Biochemist: The site on this glyoxalase-like domain-containing protein from Lysobacter mixes aromatic rings with charged and polar groups. How does a minibinder cover the greasy parts while satisfying the polar ones?

The target sequence: MINAHEQSEGRLFLQLYCHDQEQMAQFYESVLPFARVSDYIHGTGGGGEGYRHLVLARKDNGGAQIHLIHAKSWEEKALIGNLHFCVSVRRPLQIREFIEWRGLNVVAYHEAPWQETLVFQDPAGNTVSAVAFAPEVVGCGS

The starting binder, 83 residues long: GLRRYLRARRRVRRIFRRVLRRARREGLSDEAFIALFKDMLGDDYTLEVKPSGSALYSNDDIEAKVFFASPEPQLLLKKRRPR

This is the structural model for those sequences.
Amino acid sequence: MINAHEQSEGRLFLQLYCHDQEQMAQFYESVLPFARVSDYIHGTGGGGEGYRHLVLARKDNGGAQIHLIHAKSWEEKALIGNLHFCVSVRRPLQIREFIEWRGLNVVAYHEAPWQETLVFQDPAGNTVSAVAFAPEVVGCGS
Amino acid sequence: GLRRYLRARRRVRRIFRRVLRRARREGLSDEAFIALFKDMLGDDYTLEVKPSGSALYSNDDIEAKVFFASPEPQLLLKKRRPR
Repeated sequence: MINAHEQSEGRLFLQLYCHDQEQMAQFYESVLPFARVSDYIHGTGGGGEGYRHLVLARKDNGGAQIHLIHAKSWEEKALIGNLHFCVSVRRPLQIREFIEWRGLNVVAYHEAPWQETLVFQDPAGNTVSAVAFAPEVVGCGS
Repeated sequence: GLRRYLRARRRVRRIFRRVLRRARREGLSDEAFIALFKDMLGDDYTLEVKPSGSALYSNDDIEAKVFFASPEPQLLLKKRRPR
């Protein structure tokens, strides 16, 4: 029985078109707290080969899922790398260290009073912001 | 050498898996994980906890870095560069 990834009603799905679904999945699994939760061929109507859907979900909460789709048509290829989105994380600075240790590029790192933000690109060229809010300032009442 | 690095890598990975299993079972904090992994690696490893909270364990053959940004700790390994 194929596990249908849409059984989580009301959940936001982010569709990321790419040339290489496996490369993208490995990136998100290693850099961010995602895991593969579904993999199947969809849409074989009309005798075509269909599309392989590879779905990632966060390990630590039931938040948004990422659908990785191999871009085949001209229209789909135009969607590769065009997204800018945010992911909440615990420790953006450690993610920066992880990325740099792997020899990959960080686009930007910014620390503001209530927010730490790391910006990087995934293998498809999407811009990803890994964001953590700082703990409430201890001295607010002292 | 490469042979020493590969031997060290196998040992570090084995110990990491043991610490990870214990961490899952007992709900260890990042700090407790760091201390236990150091204890099991032994005295020939030097531990440096970075300002970010990641931990670097090293000896003459290998650098092992543990990250706590994901729900589970992650391990990266590098061969130690000769001087």

Structural biologist: It begins with its strands and loops against the target helix bearing Gln94, Glu97, Phe98 and Trp101. These structures and binding effects are all model predictions, so experiments might show something different.

Biochemist: Binder Ser54, on the second strand, rests against target Gln94 and hydrogen-bonds to Glu97. What does Ser54Leu do?

Structural biologist: It is computed to be unfavorable, with no reliable bound structure. Leucine lacks the hydroxyl and adds bulk beside a carboxylate, either of which could matter. Serine stays.

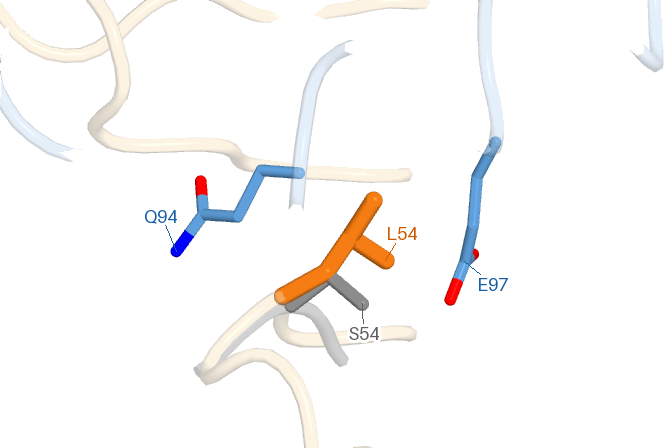
Ser54Leu beside target Gln94 and Glu97, with the old side chain gray, the new one orange and target residues blue. Each close-up shows one of several predicted models, with close polar atoms joined by dashes; the discussion ignores those that don't recur across predictions.

Biochemist: Its neighbor Gly53 only grazes target Arg91 and Gln94. How about Gly53Thr?

Structural biologist: That mutant is expected to be a far weaker binder, and its placement is uncertain. Glycine may allow a close approach or backbone shape that a branched side chain prevents.

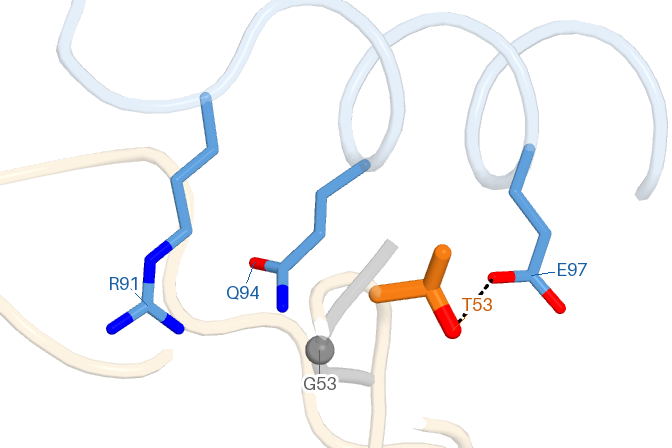
Gly53Thr with target Arg91, Gln94 and Glu97.

Biochemist: On the binder's fourth strand, Lys78 lies against target Trp101. And Lys78Asn?

Structural biologist: It comes out behind in the prediction, without a dependable pose. Lysine's methylene chain can cover an indole ring, and asparagine is probably too short and polar for that.

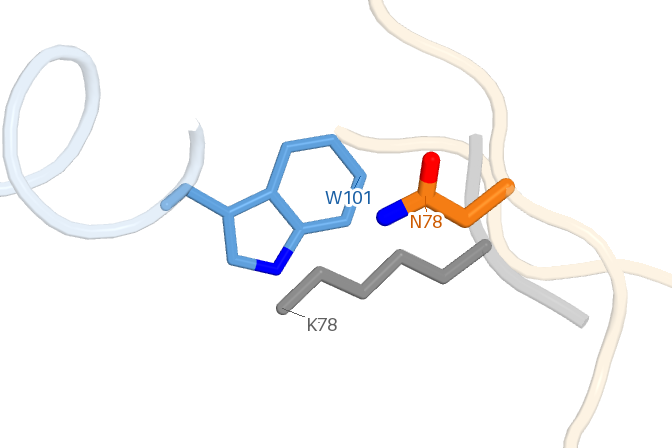
Lys78Asn next to target Trp101.

Biochemist: Ser54Gln/Lys65Tyr/Pro71Ile changes the serine bonded to target Glu97, a lysine that pairs with Glu97 and touches Trp101, and a loop proline against target Pro33 and Asp60. What happens?

Structural biologist: It is a poorer predicted binder, with no clear docking arrangement. Losing the salt bridge might contribute, but the mutations cannot be separated. The starting design remains the running best.

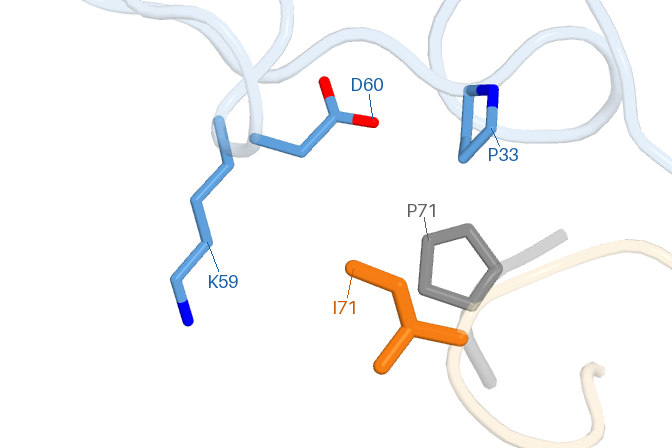
Pro71Ile with target Pro33, Lys59 and Asp60.

Biochemist: Binder Lys50, on the first strand, just brushes target Glu97. What about Lys50Ser?

Structural biologist: It comes out ahead in the prediction and becomes the running best. Serine also hardly reaches Glu97. Elsewhere, binder Glu63 now meets target Trp101 and binder Lys78 hydrogen-bonds to that tryptophan's backbone, while binder Phe67 and Ala69 lose their packing against target Gln94 and Ile95, respectively. The benefit may be indirect, through the sheet settling differently.

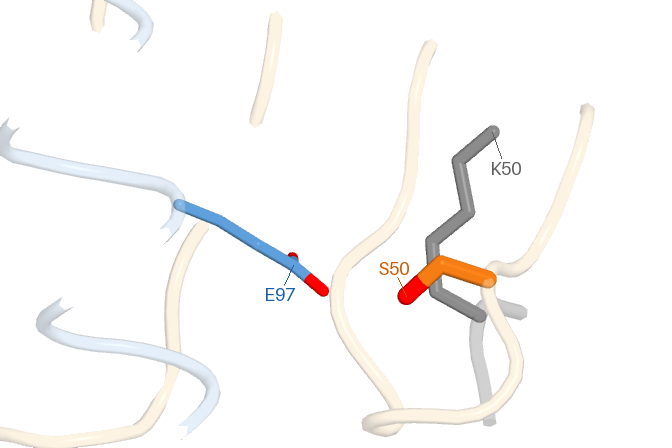
Lys50Ser near target Glu97.

Biochemist: The binder's loop residues Phe68 and Ala69 hydrogen-bond to target Gln94 through their backbones. Its Gln74 bonds to the backbone of target Ser30 and leans on Phe98. How does Phe68Glu/Ala69Leu/Gln74Leu fare?

Structural biologist: It is computed to be strongly unfavorable, and no trustworthy complex emerges. Added charge or bulk might disturb the loop, and Leu74 cannot make glutamine's hydrogen bond, but no single cause is isolated.

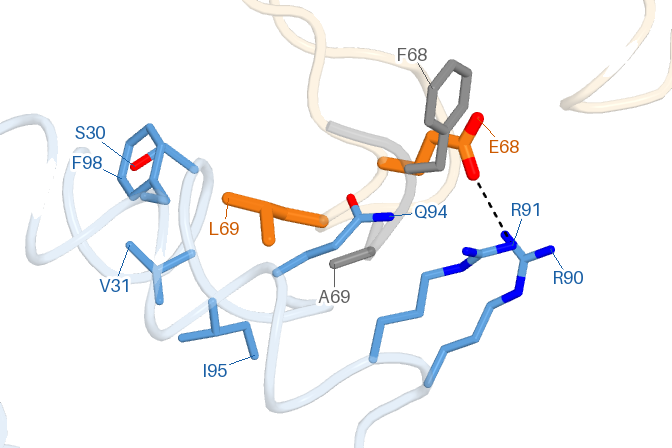
Ala69Leu and Phe68Glu among target Ser30, Arg90, Gln94, Ile95 and Phe98.

Biochemist: Binder Glu63, on the third strand, sits against target Trp101. What if we take Glu63Ala?

Structural biologist: Predicted binding is about unchanged. Alanine scarcely reaches the ring, suggesting that this contact contributes little. Glutamate is retained.

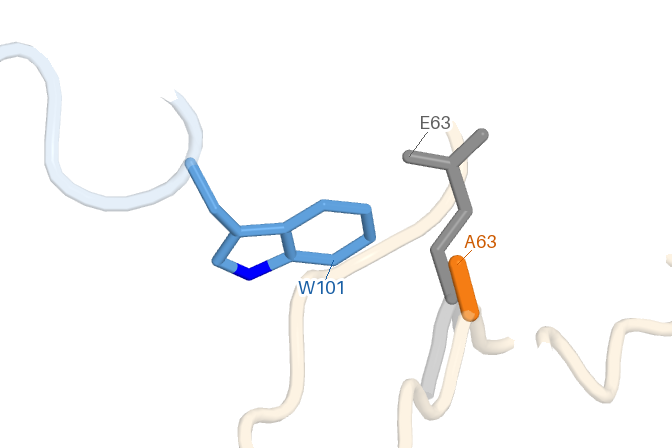
Glu63Ala beside target Trp101.

Biochemist: And Gln74Phe alone, replacing the fourth-strand glutamine that contacts target Ser30 and Phe98?

Structural biologist: It is a much poorer predicted binder. The ring touches both residues but loses the hydrogen bond to Ser30. Binder Phe67 and Ala69 regain their packing, binder Asp30 pairs with target Arg90, and binder Glu63 leaves the tryptophan. The ring may be too bulky here, whatever contacts appear elsewhere.

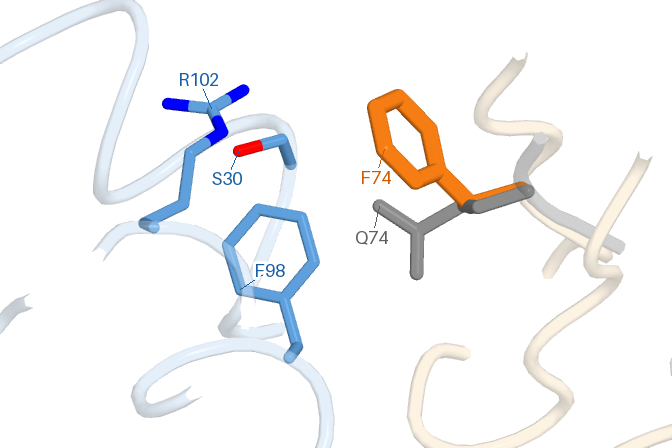
Gln74Phe with target Ser30, Phe98 and Arg102.

Biochemist: Binder Pro71 rests on target Pro33. What does Pro71Ala give?

Structural biologist: This mutant is expected to be a stronger binder, and the mutation is carried forward. Alanine only skims target Leu32, Pro33, Phe34 and Lys59. However, binder Ser52, Ala69 and Ser70 gain packing against target Gln94, Ile95 and Ser30, respectively, though binder Gln74 loses its hydrogen bond. Removing proline's constraint plausibly lets the loop fit better.

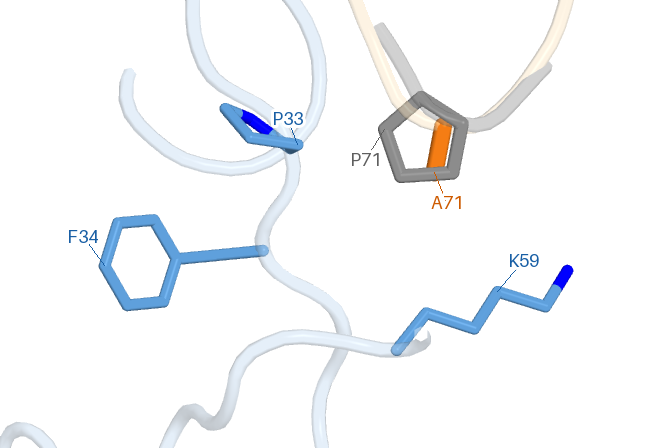
Pro71Ala near target Pro33, Phe34 and Lys59, with the old binder laid onto the new pose.

Biochemist: Binder Glu63, Leu76 and Lys78 all touch target Trp101, and the leucine also meets target Phe98 and Arg102. What about Glu63Leu/Leu76Glu/Lys78Ile?

Structural biologist: It comes out far behind in the prediction and cannot be placed reliably. A carboxylate at 76 would probably be costly to bury against aromatic rings, although the other mutations may share the blame.

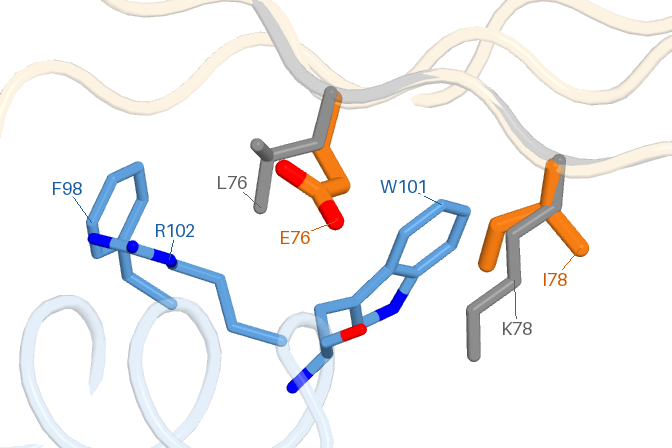
Leu76Glu and Lys78Ile by target Phe98, Trp101 and Arg102, with the mutant laid onto the earlier design's pose.

Biochemist: Ser54Met/Lys65Glu/Leu77Val replaces two partners of target Glu97, plus a leucine in faint contact with target Trp101. The result?

Structural biologist: It is expected to be a much weaker binder, with its position unresolved. Glutamate at 65 would turn attraction to Glu97 into repulsion, and methionine lacks serine's hydroxyl. Both are plausible causes, with neither isolated.

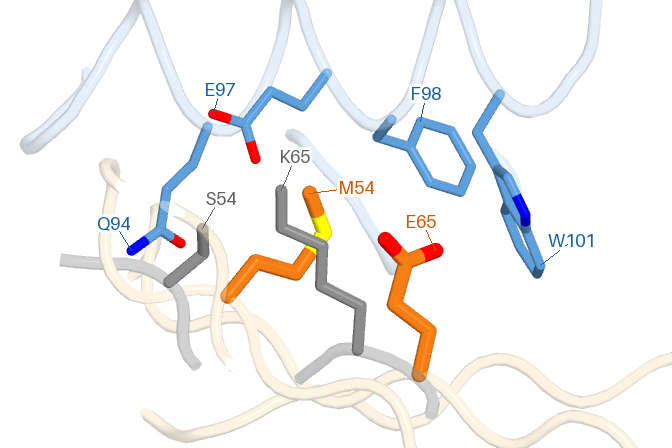
Ser54Met and Lys65Glu facing target Gln94, Glu97, Phe98 and Trp101.

Biochemist: Binder Met40, in the second helix, has no lasting target contact. Binder Ser70 and Gln74 both touch target Ser30, and the glutamine also reaches Phe98. How does Met40Ala/Ser70Gly/Gln74Ser do?

Structural biologist: It is a better predicted binder, so all three mutations join the running best. Gly70 makes a backbone-to-backbone hydrogen bond with target Ser30, while Ser74 keeps touching Ser30 but leaves Phe98. Binder Phe67 loses contact with target Trp101, and binder Phe68 loses a backbone bond to target Arg90. Glycine may let the main chains approach, but the credit belongs to the set.

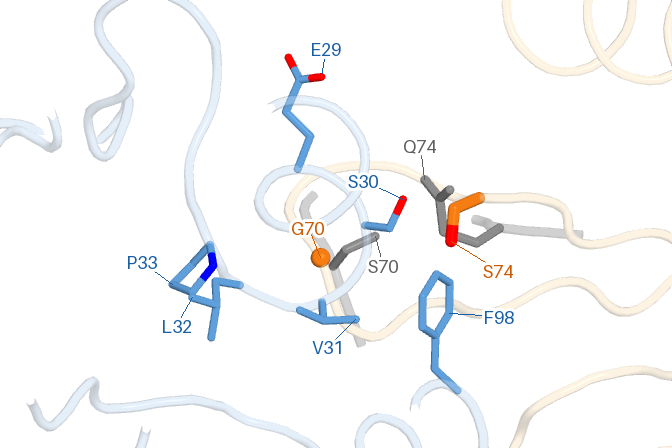
Ser70Gly and Gln74Ser with target Glu29 through Pro33 and Phe98.

Biochemist: With that glycine bonded to target Ser30, what does Gly70Leu do?

Structural biologist: It is computed to be highly unfavorable. Leucine lies against target Leu32 and Pro33, but the backbone bond disappears, as does binder Ser74's contact with Ser30. New links to target Arg90 and Gln94 apparently do not compensate.

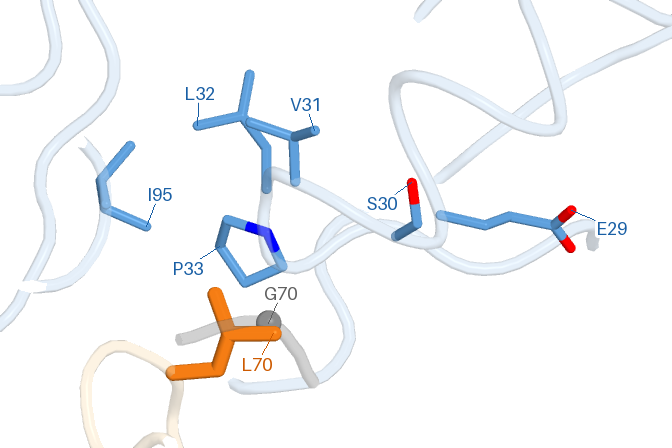
Gly70Leu beside target Glu29 through Pro33 and Ile95.

Biochemist: And Gly70Ile, at the same backbone contact?

Structural biologist: It comes out far behind in the prediction too. The binder shifts, with isoleucine against target Pro33 and Val89 and its backbone bonded to Arg90. Both contacts with target Ser30 are again lost, suggesting that bulk at 70 pushes the loop away. Glycine stays.

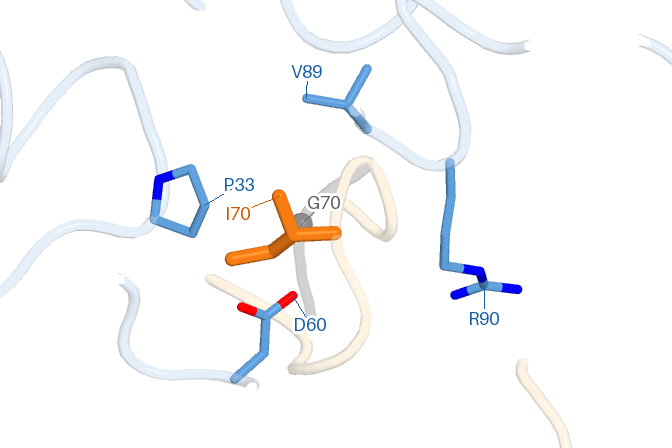
Gly70Ile near target Pro33, Asp60, Val89 and Arg90, with the old binder laid onto the new pose.

Biochemist: Binder Ala71 lightly brushes target Glu29, Leu32, Pro33 and Phe34. What about Ala71Ser?

Structural biologist: It comes out roughly level in the prediction, so alanine remains. Serine hydrogen-bonds to the backbone of target Phe34, and its own backbone bonds to that of Glu29. These bonds may merely repay the cost of shedding water.

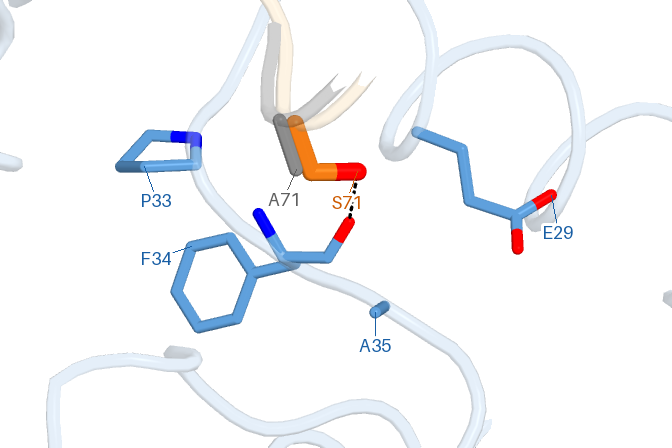
Ala71Ser with target Glu29, Pro33, Phe34 and Ala35.

Biochemist: Binder Ser50 is at the fringe of target Glu97. How does Ser50Asp fare?

Structural biologist: It is computed to be about neutral and is not kept. Aspartate brings a like charge near Glu97, and binder Ser52 loses its packing against target Gln94. Water may screen the repulsion, but the contacts alone do not explain the tolerance.

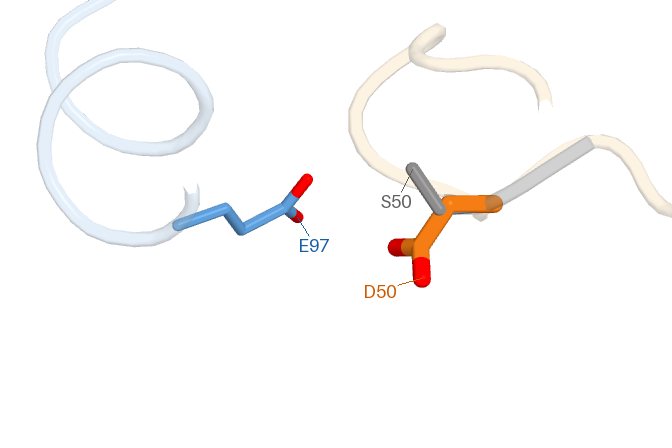
Ser50Asp near target Glu97.

Biochemist: Binder Phe67, on the third strand, lies across target Glu97 and Phe98. What does Phe67Met do?

Structural biologist: It is a far poorer predicted binder. Methionine reaches both residues and Gln94 too, but binder Ser52 and Leu76 lose packing against target Gln94 and Arg102, respectively. A flat, rigid ring probably supports this interface better than a flexible chain.

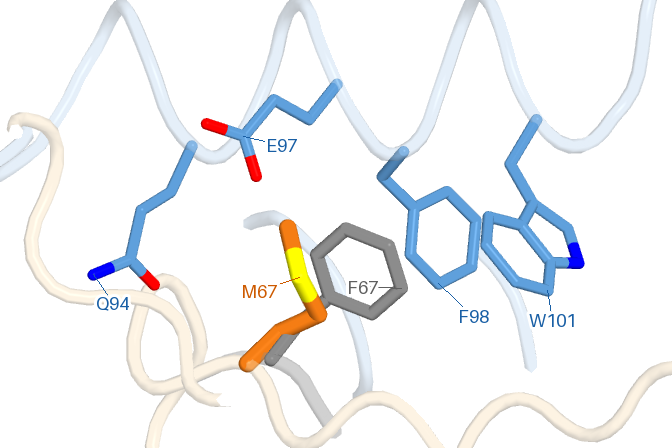
Phe67Met against target Gln94, Glu97, Phe98 and Trp101.

Biochemist: Val12Ala/Glu72Leu/Leu75Ile changes the binder's first helix, a loop and the fourth strand, at positions without persistent target contacts. What follows?

Structural biologist: Predicted binding is much the same, and the mutations are not adopted. Leu72 just grazes target Glu29 and the others stay clear, which probably explains the indifference.

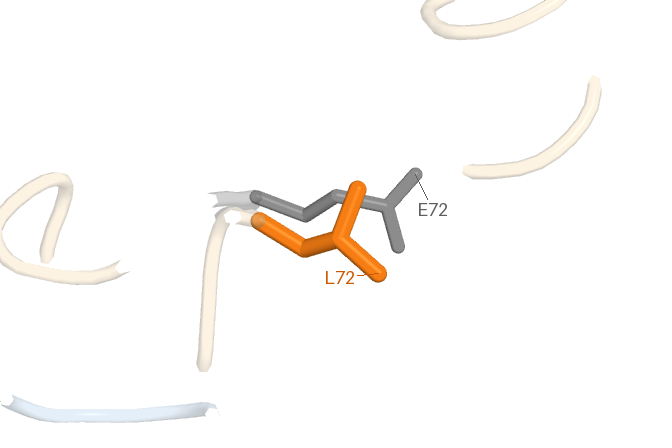
Glu72Leu, with no target residue close enough to be drawn.

Biochemist: Which design is best overall?

Structural biologist: The one carrying Met40Ala/Lys50Ser/Ser70Gly/Pro71Ala/Gln74Ser. It is expected to be a far stronger binder than the start, and its interface is modelled with confidence.

Its sequence: GLRRYLRARRRVRRIFRRVLRRARREGLSDEAFIALFKDALGDDYTLEVSPSGSALYSNDDIEAKVFFAGAEPSLLLKKRRPR

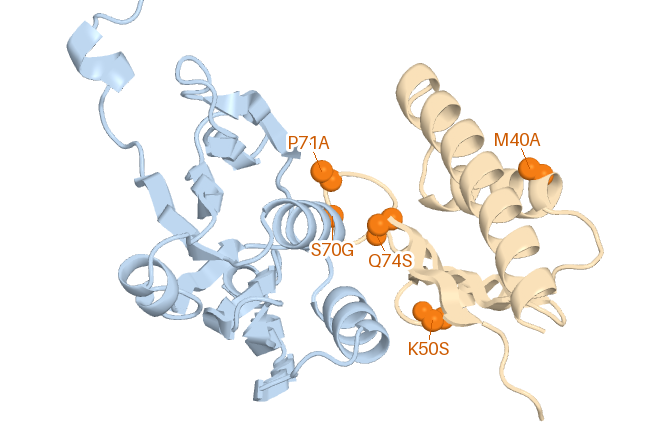
The final complex, with the target pale blue, the binder pale orange and side chains that differ from the start as orange spheres.

Biochemist: So what does this target want from a binder?

Structural biologist: The predictions favor covering target Phe98 and Trp101 with an aromatic ring at binder position 67, a hydrophobic side chain at 76 and long lysine chains at 65 and 78, with binder Leu56 also against the tryptophan. Alongside, they favor small hydroxyl-bearing residues at 52 and 54 and a positive charge at 65 to satisfy target Glu97. Binder Asp30 pairs with target Arg91. Support is less direct for binder positions 65 and 76, changed only in combinations, and for 30, 52 and 56, never changed.

They also favor small residues where the chains come close: binder Gly53, Gly70, alanine or serine at 71, and Ser74 as part of its set. The loop backbone then bonds to target Gln94 and Ser30. They disfavor bulk at binder positions 53, 54, 70 and 74, a flexible substitute for the ring at 67, and probably negative charge at 65 or 76.